Designing a minibinder against a DUF5659 protein

A phenylalanine is the only aromatic residue at the site considered here, a patch of helix, strand and loop on a DUF5659 domain-containing protein from Clostridiaceae. The binder is a helical miniprotein of 92 residues. Every structure and binding outcome below is computed, and none is measured.

Target sequence, possibly one domain of the protein: MNEERVVTSPVLAKSLLKKDYKIIDIRPNRHDKRLSVFVFNYKEGIDELIQEYRQKMIEKKESKIEVEL

Starting binder: MERRRRREEEEEGESDEEFERLKKTLKKEFKRVLKRIYPKLKQKDPKQAEELAKLMDKRVKEIMEIFETPKDLRKNLENIVEIFKLYAEDLG

Modelled complex:
Amino acid sequence: MNEERVVTSPVLAKSLLKKDYKIIDIRPNRHDKRLSVFVFNYKEGIDELIQEYRQKMIEKKESKIEVEL
Amino acid sequence: MERRRRREEEEEGESDEEFERLKKTLKKEFKRVLKRIYPKLKQKDPKQAEELAKLMDKRVKEIMEIFETPKDLRKNLENIVEIFKLYAEDLG
């Protein structure tokens, strides 16, 4: 069984595709069946990219608090 | 490697046509899969068949949106088509 990485963000999926990671499956999102989750095969470097994305999203949420004025 | 990437971007006019052709191919394969399974599913469970058609249409749109370049789509097209065919086998 190949190791899988499930990606729920289209933005992250787009970034992974640009770095030559390949989609091996596309599944319905469990929380909203109108949306998809993108499954990538494990390849060295993918976990670092996922963590970089998560960190960017944390920083973006913090900036969003300031914008509501 | 960067020179190849930049050269592909400079051919953006042709890339747009290739991108649309690849998207059309994906839509065509999706419609082929749905056409094979929809009548059978509709006879078994008309409610589920209608929901499946809506879900698959939305998912095809999402899949096309995650590819920024024809290169990205071209590399993954076979995998995506095979995923669609496997869904048809499970449902049909």

Each variant is made from the working design, the best so far, and compared with it. At first this is the starting binder, which cannot be placed reliably on the target.

What happens with I66->W in the binder's second helix and I83->N in its third?

Prediction: The variant comes out behind. One isoleucine becomes much bulkier and the other polar, but without a dependable pose no contacts explain the decline.

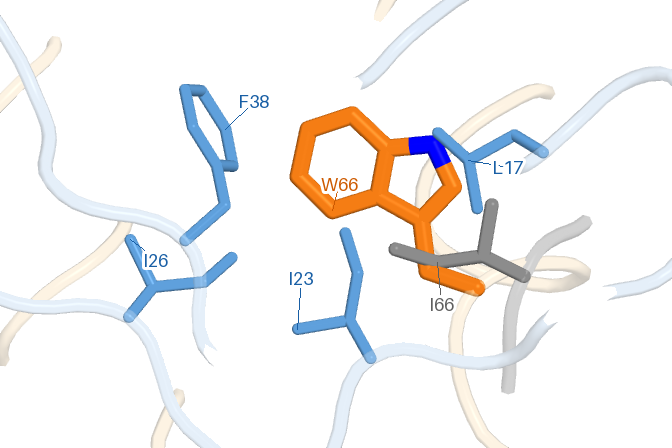
I66->W near target L17, I23, I26 and F38, with the old binder overlaid on the new pose (old side chain gray, new orange, target residues blue). These views use one predicted model apiece and draw its polar contacts as dashes; a bond that most other predictions lack is treated as absent in the text.

How does the binder fare with R59->F in helix 2 and E68->W in the following loop?

Prediction: This pair comes out behind too. Trading two charged side chains for aromatic rings leaves the placement uncertain, and neither mutation can be singled out.

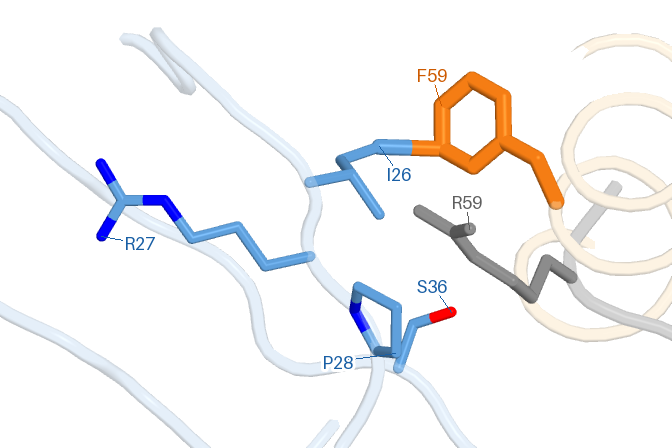
R59->F with target I26, R27, P28 and S36.

What about R59->T in helix 2 with N76->D in helix 3?

Prediction: The result is about level, and neither mutation is kept. The binder becomes more negative but finds no definite position.

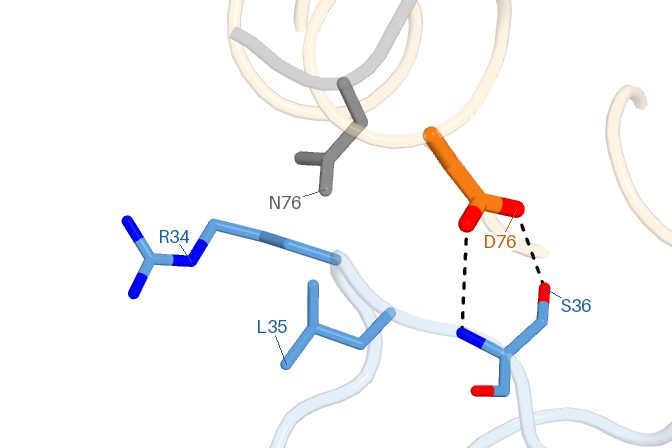
N76->D beside target R34, L35 and S36, with the old binder overlaid on the new pose.

What does I80->R do in helix 3?

Prediction: It puts the variant behind. A charge may be unwelcome at this hydrophobic position, though there is no trustworthy pose to confirm that.

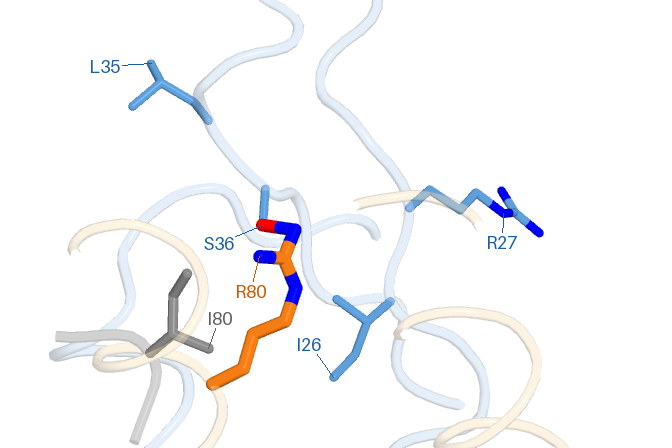
I80->R near target I26, R27, L35 and S36, with the old binder overlaid on the new pose.

What follows from R59->F in helix 2 with D72->N in helix 3?

Prediction: The variant comes out behind, its placement still unresolved. Both variants carrying F59 trail, which casts suspicion on the phenylalanine, but each has a second mutation.

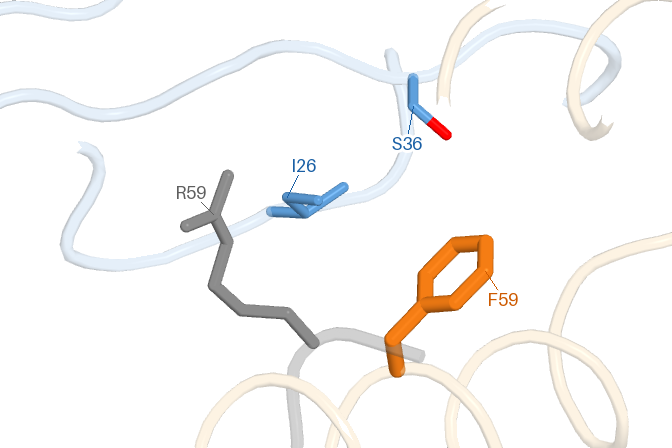
R59->F near target I26 and S36, with the old binder overlaid on the new pose.

How do E62->Y in helix 2 and I83->L in helix 3 fare?

Prediction: Together they come out behind. An acid becomes aromatic and a hydrophobic side chain changes its branching, but the pose is too uncertain to supply a reason.

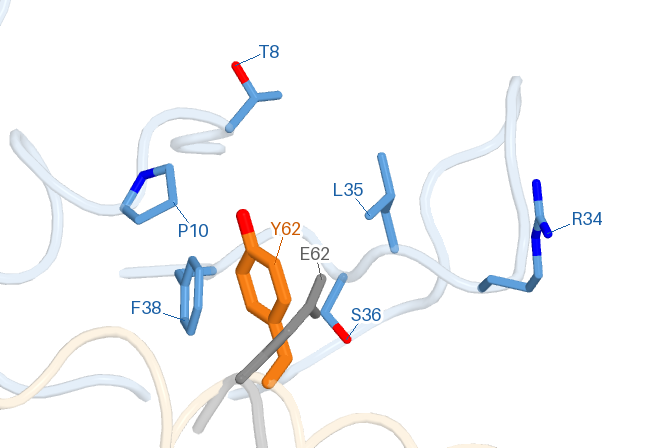
E62->Y among target T8, P10, R34, L35, S36 and F38.

What comes of the charge reversal K75->E in helix 3?

Prediction: It finishes roughly level and is not adopted. A pose does emerge, with binder E75 resting against target K22 and close to target D20. Repulsion between the two acids may offset any benefit.

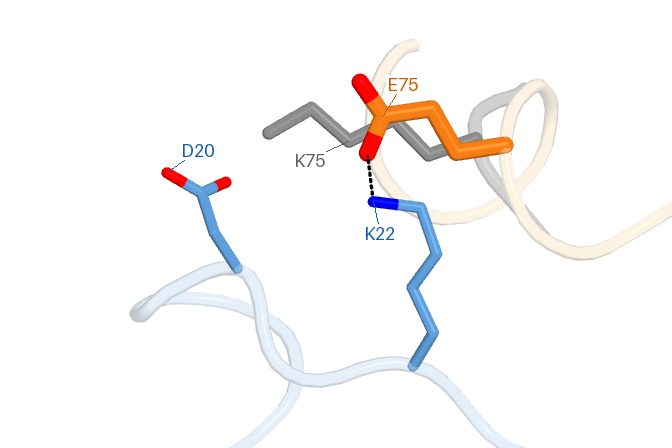
K75->E beside target D20 and K22.

What is the effect of I66->L in helix 2?

Prediction: The two designs are about even, so I66 stays. Binder L66 settles against target P10, L17 and F38, a hydrophobic patch that suits leucine chemically, yet these contacts bring no clear advantage.

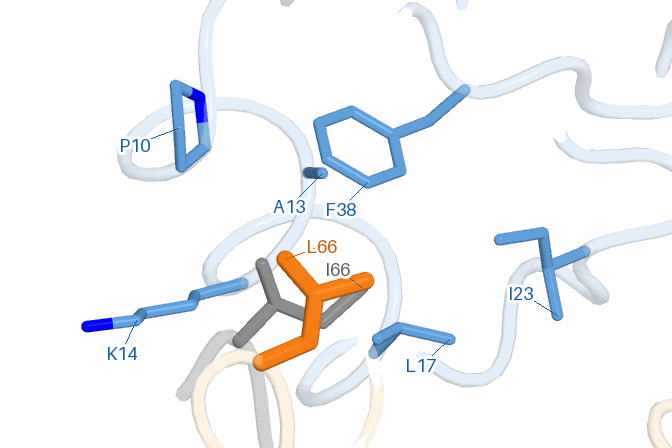
I66->L with target P10, A13, K14, L17, I23 and F38.

What happens with R59->L in helix 2 and D72->W in helix 3?

Prediction: This variant falls behind. Two more hydrophobic side chains yield no reliable placement, and the cause remains open.

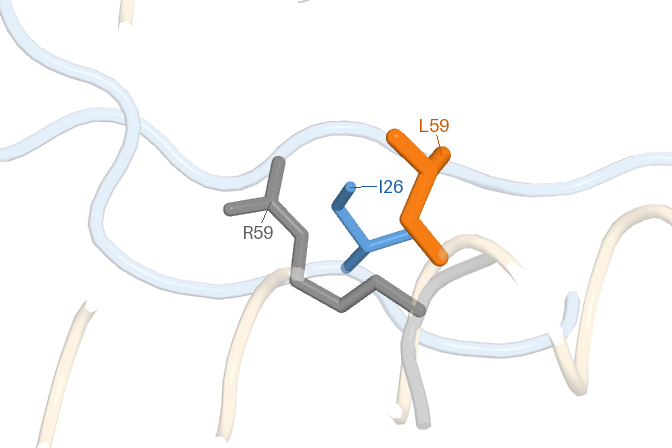
R59->L near target I26, with the old binder overlaid on the new pose.

What about the neighbouring mutations L86->R and Y87->E in helix 3?

Prediction: The variant comes out far ahead and becomes the working design. The binder now has a defined pose, in which its R86 hydrogen-bonds to the backbone of target I24 while its E87 only grazes target I26.

Target I24 lies in a strand, and arginine has the reach and the donor groups to engage an exposed backbone carbonyl. That bond plausibly helps locate the helix. Removing the bulky tyrosine may matter too, so the credit belongs to the pair.

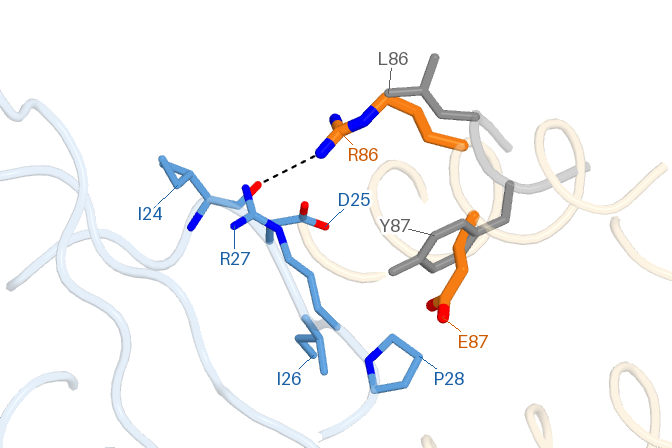
L86->R and Y87->E along target I24, D25, I26, R27 and P28.

How does the binder respond to L55->S in helix 2 and E68->S in the loop?

Prediction: It comes out far behind, and both mutations are dropped. Binder E68 lies against target K14 and K18 and forms a salt bridge with K18. The short, neutral serine still touches K18 but loses the bridge and the K14 contact. Position 55 has no consistent target contact either way.

Elsewhere, binder K58 and R59 lose hydrogen bonds to target S36, and binder I63 meets target I26 as R59 leaves it. The lost charge pair is a likely cause, although serine at 55 could also destabilize the helix.

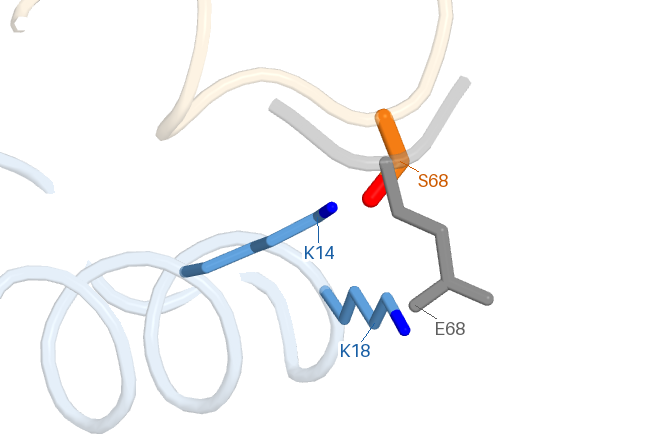
E68->S beside target K14 and K18.

What do K58->Y and E62->N, a turn apart in helix 2, do together?

Prediction: They come out ahead, and both are carried forward. Binder K58 hydrogen-bonds to target S36 and to the backbone of the target loop at K33, R34 and L35, whereas Y58 simply leans on R34. Binder E62 hydrogen-bonds to S36, while N62 bonds to the backbone of R34 and fits against L35 and S36.

Binder R59 loses its bond to target S36, but binder E51 gains a salt bridge with target K33, and binder L55 now meets K33 and R34. The helix may fit this loop better overall, enough to outweigh the lost hydrogen bonds. Neither mutation is tested alone.

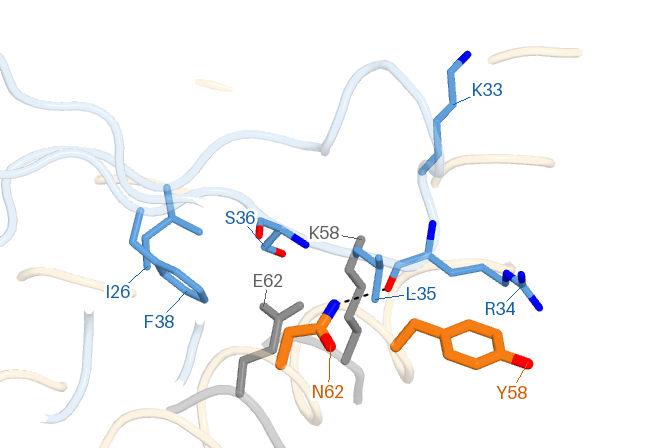
K58->Y and E62->N with target I26, K33, R34, L35, S36 and F38.

Where does N79->L in helix 3 leave the design?

Prediction: About level, so N79 is retained. The asparagine's hydrogen bond to the backbone of target I23 gives way to nonpolar contact with I23 and I24. Binder R59 shifts from the backbone of target I26 toward P28, R34 and L35, while binder E51 and L55 lose hold of target K33. Gains and losses seem to cancel.

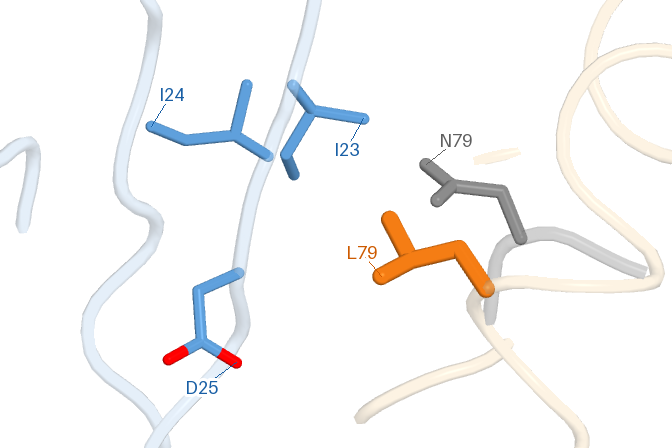
N79->L beside target I23, I24 and D25.

What does D72->L change in helix 3?

Prediction: The variant comes out ahead and takes over as the working design. Binder D72 has no lasting contact with the target, but L72 rests on target K18, probably using the hydrocarbon stretch of the lysine. The gain comes despite binder R59 losing its contacts with target I26. The earlier variants with N72 and W72 also mutate R59 and lack a settled pose, so they say little about this position.

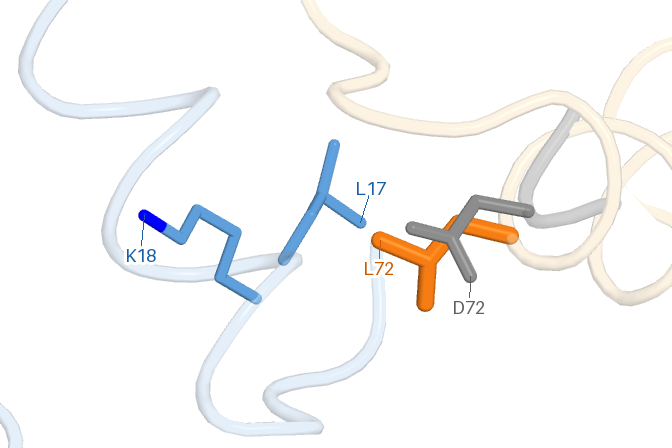
D72->L near target L17 and K18.

How does I66->V in helix 2 compare?

Prediction: Valine comes out behind, and isoleucine stays. Binder I66 contacts target P10, A13, L17 and F38. One carbon smaller, V66 keeps P10, A13 and F38 and touches K14, but no longer reaches L17. Binder E51 and L55 also lose their contacts with the target loop, while binder R59 regains target I26 and binder E65 meets target P10. Valine may underfill the patch and let the helix shift.

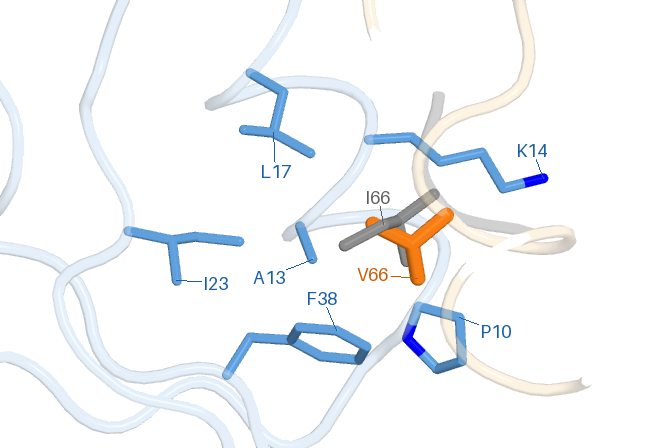
I66->V with target P10, A13, K14, L17, I23 and F38.

What about E29->K in helix 1?

Prediction: It comes out essentially even and is not kept. Neither side chain makes steady contact with the target, which probably explains the indifference. Elsewhere, binder R59 picks up target I26 and binder L55 slips off target R34.

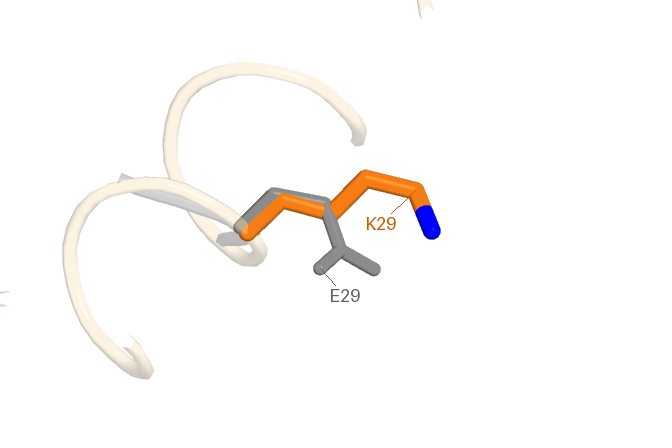
E29->K, with no target residue near enough to be drawn.

The best design carries K58->Y, E62->N, D72->L, L86->R and Y87->E. It comes out far ahead of the start in the prediction, with a confidently modelled interface.

Final binder: MERRRRREEEEEGESDEEFERLKKTLKKEFKRVLKRIYPKLKQKDPKQAEELAKLMDYRVKNIMEIFETPKLLRKNLENIVEIFKREAEDLG

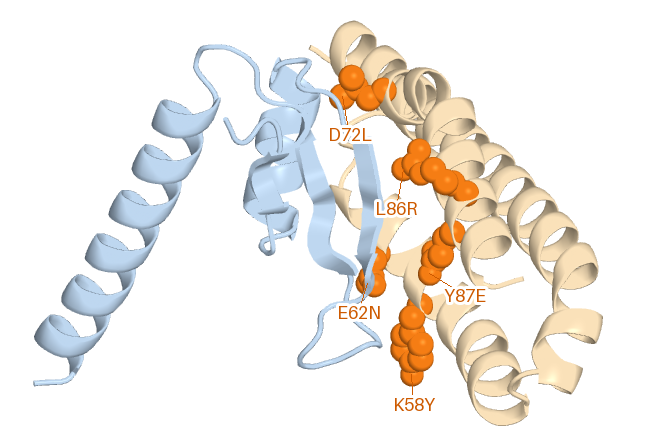
The final complex, with the target pale blue, the binder pale orange and side chains that differ from the start as orange spheres.

The predictions favor a binder with a hydrophobic centre. Binder I66 covers target P10, A13, L17 and F38, with binder F67 also on L17. Binder I63 and I80 meet target I26, and binder I83 lies on target I24 and D25. Position 66 appears to want a medium-sized aliphatic side chain, since leucine ties with isoleucine in the starting binder and valine trails later.

Around that centre, they favor polar side chains that reach the target's backbone: binder R86 to I24, N62 to R34 and N79 to I23, although leucine does about as well at 79. At the rim, binder E51, E68 and K75 pair with the opposite charges of target K33, K14 and D20, respectively. Binder L55, Y58 and L72 add hydrophobic or aromatic contact with the target's lysines and arginine.

The predictions argue against shrinking position 66 or putting arginine at 80. On the less certain evidence of paired mutations, they also discourage phenylalanine or leucine at 59, and giving up the acid at 68 that faces target K14 and K18.